# Mutations in an antibody Fv directed at a bacterial Pathogenicity locus protein

The target was the bacterial protein Pathogenicity locus: MSKPVKHPLTIIPGVGKSIAQDLIHIGIHQVSDLSDKNPEELYQISNKYAGVIQDRCLLYVFRCAVYFAQTTQPQPELLKWWNWKD

The starting Fv, with its heavy (H:) and light (L:) chains each numbered sequentially, was: VH: EVQLVQSGAEVKKPGASVKVSCKASGYTFRFYLMHWVRQAPGQGLEWIGGIIPIFGSPKYRQKFQGRVTMTADTSTSTVYMELSSLRSEDTAVYYCARGRIGLSKPLSDDNAVVWGQGTLVTVSS VL: DVQVTQSPSSLSASVGDRVTITCRSSQSLLDSLGYNWLSWYLHKPGKAPQLLIYEASNRASGVPDRFSGSGSGTDFTLTISSLQPEDFATYYCMQSLDGIGTFGQGTKVEIK

A model of the two together, with the target as the first chain:
Amino acid sequence: MSKPVKHPLTIIPGVGKSIAQDLIHIGIHQVSDLSDKNPEELYQISNKYAGVIQDRCLLYVFRCAVYFAQTTQPQPELLKWWNWKD
Amino acid sequence: EVQLVQSGAEVKKPGASVKVSCKASGYTFRFYLMHWVRQAPGQGLEWIGGIIPIFGSPKYRQKFQGRVTMTADTSTSTVYMELSSLRSEDTAVYYCARGRIGLSKPLSDDNAVVWGQGTLVTVSS
Amino acid sequence: DVQVTQSPSSLSASVGDRVTITCRSSQSLLDSLGYNWLSWYLHKPGKAPQLLIYEASNRASGVPDRFSGSGSGTDFTLTISSLQPEDFATYYCMQSLDGIGTFGQGTKVEIK
Repeated sequence: MSKPVKHPLTIIPGVGKSIAQDLIHIGIHQVSDLSDKNPEELYQISNKYAGVIQDRCLLYVFRCAVYFAQTTQPQPELLKWWNWKD
Repeated sequence: EVQLVQSGAEVKKPGASVKVSCKASGYTFRFYLMHWVRQAPGQGLEWIGGIIPIFGSPKYRQKFQGRVTMTADTSTSTVYMELSSLRSEDTAVYYCARGRIGLSKPLSDDNAVVWGQGTLVTVSS
Repeated sequence: DVQVTQSPSSLSASVGDRVTITCRSSQSLLDSLGYNWLSWYLHKPGKAPQLLIYEASNRASGVPDRFSGSGSGTDFTLTISSLQPEDFATYYCMQSLDGIGTFGQGTKVEIK
């Protein structure tokens, strides 16, 4: 039996299993679903479903994720989610 | 208290369209998934589609793709479902429901499914 | 869209009976993250549906221990270990893989 296939969302830098599940819960099921999304709105709805204001690093991951979804040839430094901090 | 109030019953002829409204109150409208579900006489529940108002891009069951349009108006906290090319088998009670049917985590009361009162749509000659 | 089929369509049972309802999916509901996108609902006329089980086997908050869910992939089971008077209702499984929902046909549990 071959290894389980990774969820498509986990190809996004900084998006592991837990964040991929959180994205699915707020309506993001594939990378292309992110291409028209506002990262601040993603963070807002994610906090609402979590019931807590999550670490701000999650917003930085979402900024990187939206960039990843929008960009055919992304710049390597912009795939480091920590570079999307305020 | 969370409430979903739907528009009144409709009688339509085959080939017409119907637009049902669902006005929400008691929560932060823009964040919550709104589903539409119908129940035809003597049948079980049938999911039609859903919309998250902050995103504005609905998802539909393929059976209804091309015949259904869902929109959200945040200024009135109202979701609309329009079903076109009606046929007799579309006769049903149509419900709006807040929250993710089938994906709800029971982490808070905010994720509970809340139903509107239903709207009877009758399609007859 | 993924289809789900319940069995049986109806059953008659007495208080205290063990009740088993099955749900079969047209494709696997186990995603590559290891989650099964299958829920069970209880529905009584005139009341809102009640979520019983999410992710195949997790009881929702406030749901009694007599309700349990099992299964993975394509085959799932709801079990009521000792039926109570308030459990006579219609039960639905619902798949939600990829954000598109599909209910089973429902199983009506009636008093014998």

All structures and mutational effects described here were computed, and none was measured experimentally.

## H:Y32D

In CDR-H1, H:Y32 lay against K48 of the target, whose residues carry no prefix here. When it was changed to aspartate, predicted affinity fell. The design could not be placed reliably, but the result suggested that an opposite charge was no substitute for a ring lying along the lysine.

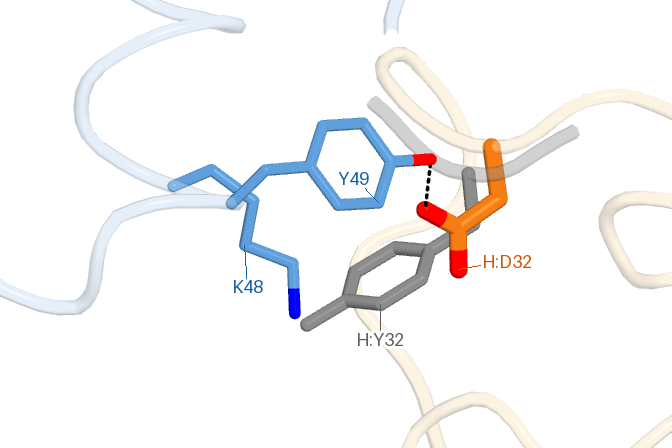
H:Y32D beside K48 and Y49, with the old side chain in gray, the new one in orange and target residues in blue. Here and below, any dashes link polar atoms that lie close in one sampled model; the description keeps to bonds found in a majority of the models.

## H:L103P

Proline replaced H:L103, a CDR-H3 residue that only grazed H25. This design was expected to be a much stronger binder and became the baseline. The proline rested against I24 and H25, while H:I101 gained a contact with I26. Its rigid ring may have held the loop in a shape suited to this largely nonpolar stretch of helix.

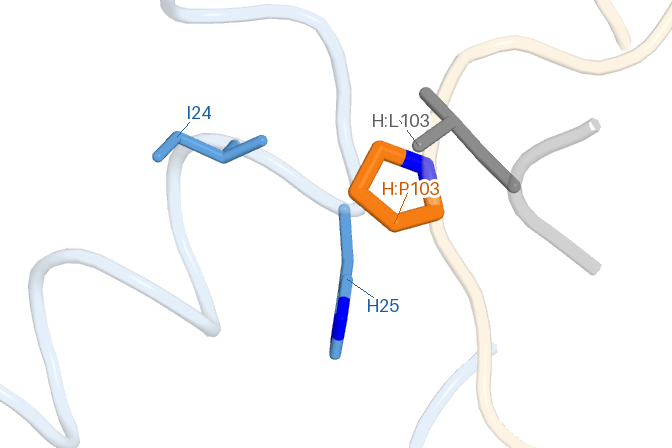
H:L103P with target residues I24 and H25.

## H:I54N

H:I54 in CDR-H2, which contacted E41, Q44 and I45, was mutated to asparagine. Predicted affinity dropped sharply, and no dependable binding mode emerged. A polar amide was probably a poor cover for I45 and the aliphatic parts of its neighbours.

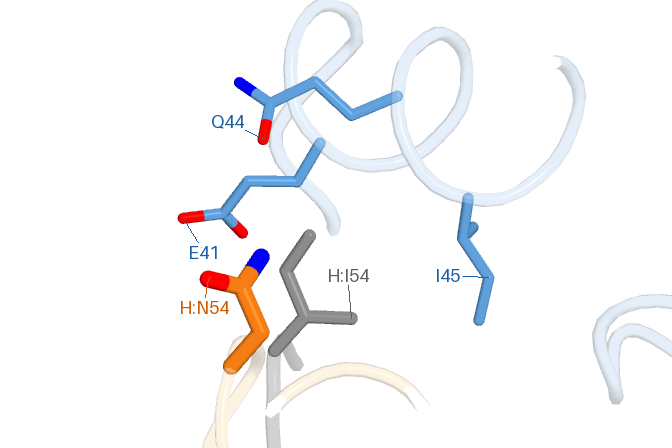
H:I54N near E41, Q44 and I45, with the variant superimposed on the baseline pose.

## L:G99S

Serine was introduced at L:G99 in CDR-L3, whose backbone hydrogen-bonded to H29. The result was expected to be a far weaker binder. Its placement was uncertain, though the loop may have needed the small size or conformational freedom of glycine.

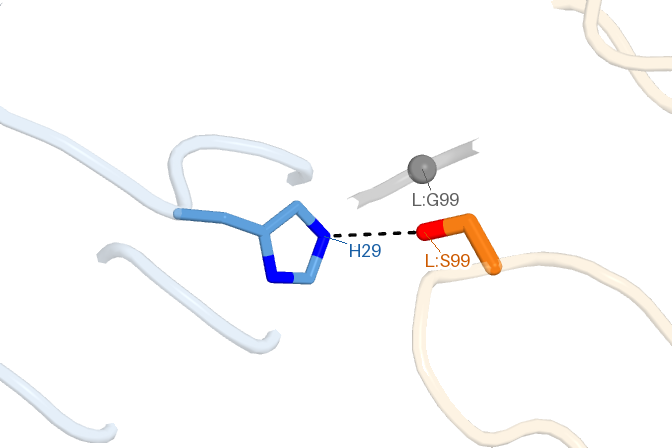
L:G99S next to target residue H29.

## H:F55E

The ring of H:F55 lay among I26, K37, E41, L42 and I45. Exchanging it for glutamate lowered predicted affinity greatly and left the complex without a reliable model. The likely costs were lost hydrophobic packing and a negative charge close to E41.

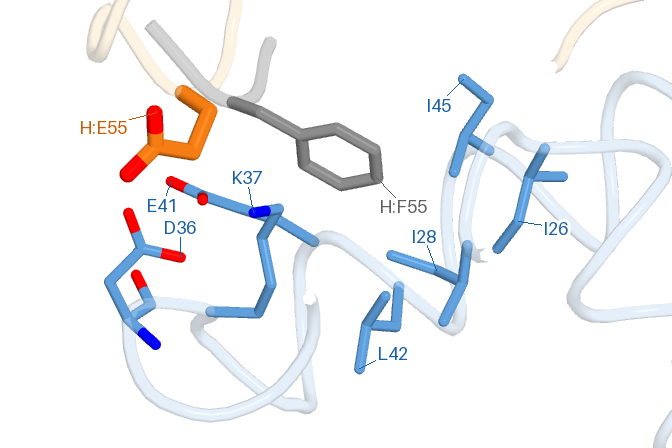
H:F55E overlaid on the baseline pose, among target residues including I26, K37, E41, L42 and I45.

## H:F31E

H:F31 packed against Q44, I45 and K48, and its backbone hydrogen-bonded to Y49. With glutamate in its place, predicted affinity fell steeply. No trustworthy pose was obtained, but any attraction to K48 apparently failed to make up for the missing ring.

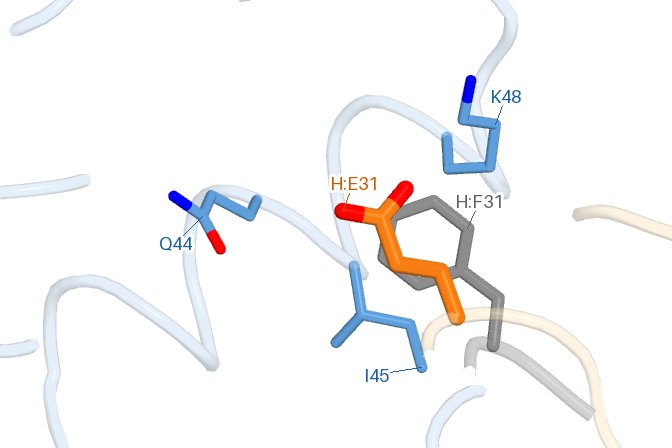
H:F31E with Q44, I45 and K48 of the target.

## H:T28E

H:T28 in CDR-H1, in marginal contact with K48, was changed to glutamate. Predicted affinity rose substantially, and the mutation joined H:L103P in the baseline. H:E28 formed a salt bridge with K48; elsewhere, H:R30 gained a hydrogen bond to Q44 and H:I54 lost contact with that residue. The longer, charged side chain probably helped by reaching the lysine without sacrificing an aromatic contact.

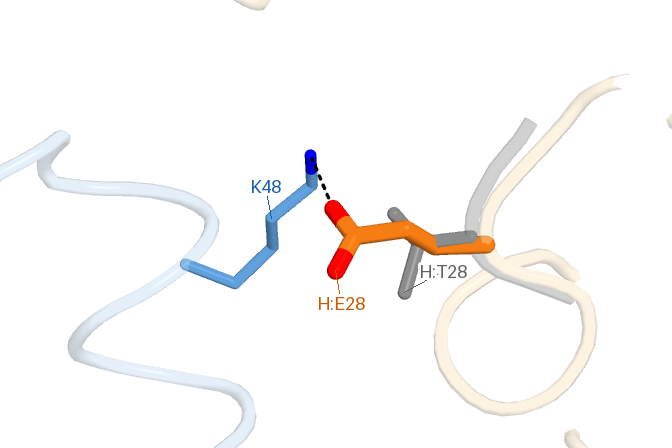
H:T28E and target residue K48.

## L:L33M

Methionine replaced L:L33 in CDR-L1, which touched H7, K17, A20, Q21 and I24. Predicted affinity was essentially unchanged, so the baseline kept leucine. Methionine retained only the contacts with H7 and K17, which suggested that this site tolerated a different hydrophobic fit.

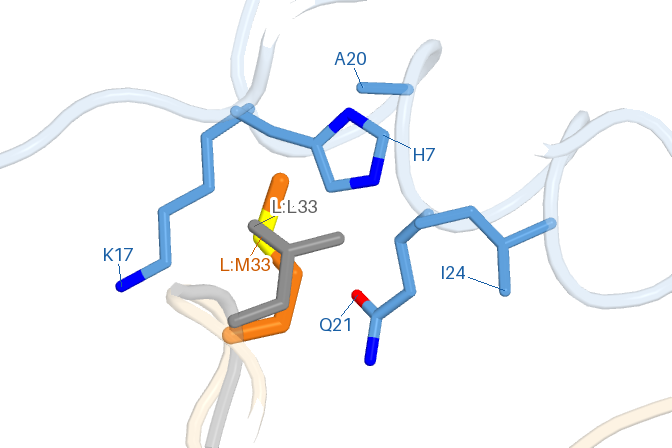
L:L33M among H7, K17, A20, Q21 and I24.

## H:F31L

H:F31, still lying on Q44, I45 and K48, was next mutated to leucine. The design was expected to be a much weaker binder. Leucine preserved the I45 and K48 contacts and the backbone bond to Y49 but lost Q44, while L:Y35 gained a contact with I24. Hydrophobicity alone seemed insufficient without the broad face of the ring.

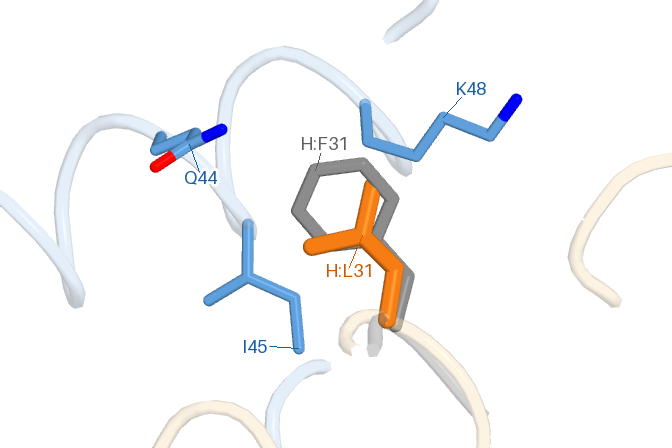
H:F31L beside Q44, I45 and K48.

## H:S57L

H:S57 in CDR-H2 hydrogen-bonded to D36 and K37. Substituting leucine caused a large fall in predicted affinity. Both bonds gave way to simple packing against D36, and H:F55 lost contact with E41. This charged target loop appeared to prefer a small polar partner.

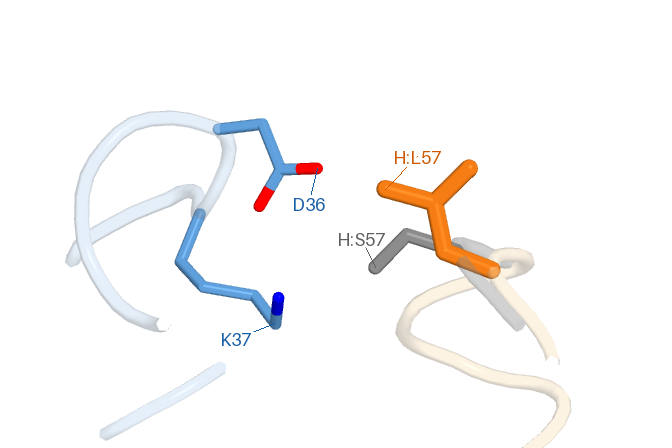
H:S57L with target residues D36 and K37.

## H:F31G

Glycine at H:F31 removed the side chain that covered Q44, I45 and K48. Predicted affinity was far lower, and the design had no well-defined pose. Together with the glutamate and leucine variants, this pointed to a need for aromatic packing on that helix.

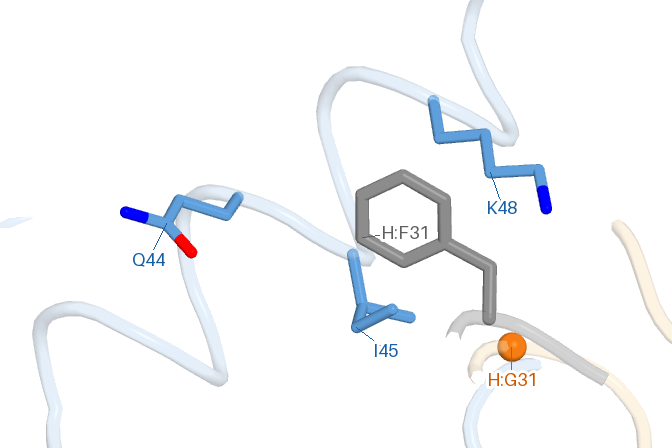
H:F31G shown with Q44, I45 and K48.

## L:G99S with H:T28E present

Serine was tried again at L:G99, which in the current baseline only brushed H29. Once more, a much weaker binder was predicted. Serine made glancing contacts with G27 and H29, H:E28 gained packing against K48, and H:S57 lost its bond to K37. Since the penalty arose with or without the baseline's backbone bond to H29, loop geometry was a plausible cause.

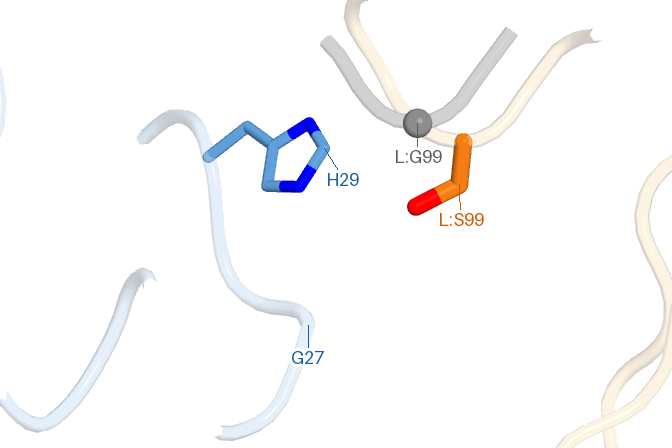
L:G99S near target residues G27 and H29.

## H:K59H

H:K59 in CDR-H2, the salt-bridge partner of D33, was replaced by histidine. Predicted affinity fell heavily. The bridge disappeared, the histidine scarcely reached H29, and the pose shifted. H:I52 now met I45, H:N111 bonded to the Y49 backbone and L:W37 touched Q21, but H:R30, H:F31 and H:S57 lost their bonds to Q44, Y49 and K37, respectively. The charge pair had probably helped orient the Fv.

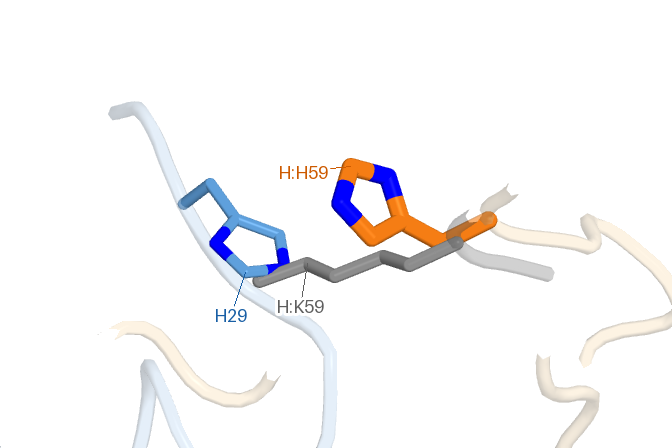
H:K59H near H29, with the baseline binder superimposed on the new pose.

## H:D109G

H:D109 in CDR-H3, which made only slight contact with K48, was changed to glycine. This design was expected to be a weaker binder. Glycine had no persistent contact with the target. Lost attraction to K48 or a looser loop could have been responsible, but the contacts did not settle the matter.

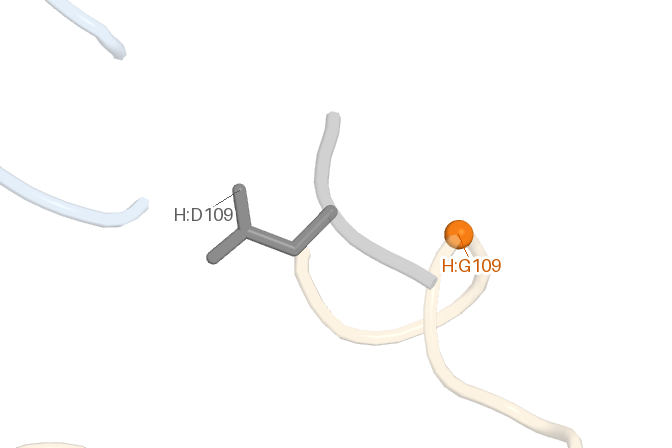
H:D109G with the baseline binder overlaid on the new pose and no target residue near enough to draw.

## H:S57F

Phenylalanine took the place of H:S57, the hydrogen-bond partner of D36 and K37. Predicted affinity declined sharply, and the binding mode was unresolved. As with leucine, a bulky side chain lacking a hydroxyl seemed ill suited to this site.

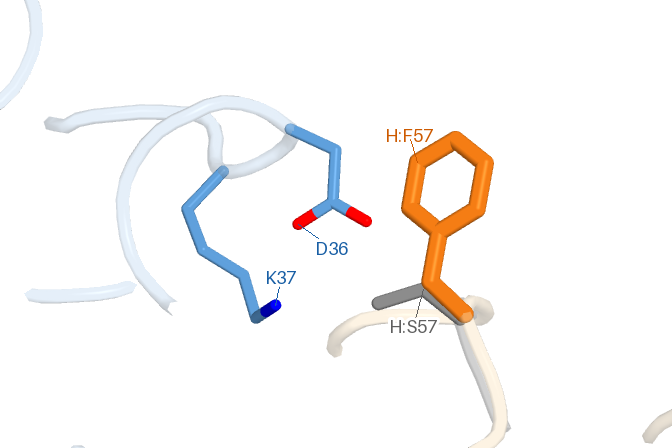
H:S57F beside D36 and K37.

## L:D98N

L:D98 in CDR-L3, at the edge of contact with H29, was mutated to asparagine. Predicted affinity rose, and the mutation was carried into the baseline. L:N98 packed against H29, perhaps because a neutral amide was easier to shield from water than a carboxylate.

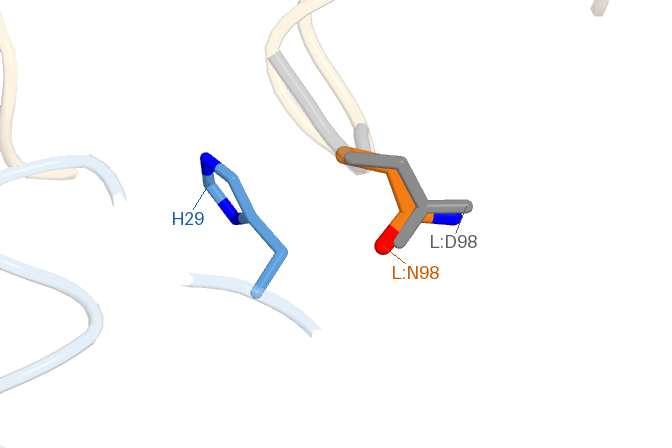
L:D98N and target residue H29.

## L:W37L

L:W37 in CDR-L1 spanned I24 and H29. With leucine there, the Fv was expected to be a much weaker binder. Leucine held no stable target contact. Nearby, L:S32 lost V5 and traded its bond to the H7 backbone for other contacts with that residue, while L:L33 exchanged H7 for H25. The large indole was probably needed to reach the target and support the loop.

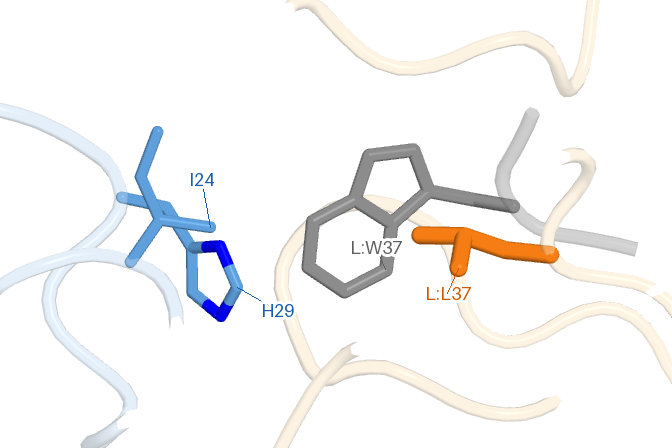
L:W37L with I24 and H29 of the target.

## The best design and what the predictions favored

The best design combined H:T28E, H:L103P and L:D98N and was expected to be a far stronger binder than the starting Fv.

Its sequence was: VH: EVQLVQSGAEVKKPGASVKVSCKASGYEFRFYLMHWVRQAPGQGLEWIGGIIPIFGSPKYRQKFQGRVTMTADTSTSTVYMELSSLRSEDTAVYYCARGRIGPSKPLSDDNAVVWGQGTLVTVSS VL: DVQVTQSPSSLSASVGDRVTITCRSSQSLLDSLGYNWLSWYLHKPGKAPQLLIYEASNRASGVPDRFSGSGSGTDFTLTISSLQPEDFATYYCMQSLNGIGTFGQGTKVEIK

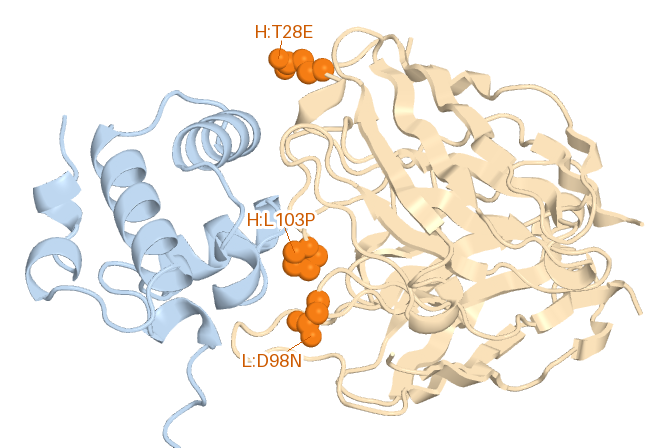
The final complex, with the target in pale blue, the binder in pale orange and side chains that differ from the start as orange spheres.

The predictions favored hydrophobic cover for two helical patches. The face running from E41 to K48 called for aromatic rings at H:31, H:32 and H:55, with isoleucine at H:54. The patch around I24 suited proline at H:103 and tryptophan at L:37, while neighbouring L:33 accepted leucine or methionine.

Around these patches, the preferred partners were glutamate at H:28 and aspartate at H:109 near K48, lysine at H:59 for D33, serine at H:57 for the D36–K37 loop, and asparagine at L:98 with glycine at L:99 beside H29. The predictions argued against replacing the packing residues with polar or acidic ones, shrinking the aromatics, enlarging H:57 or L:99, and breaking the salt bridge to D33.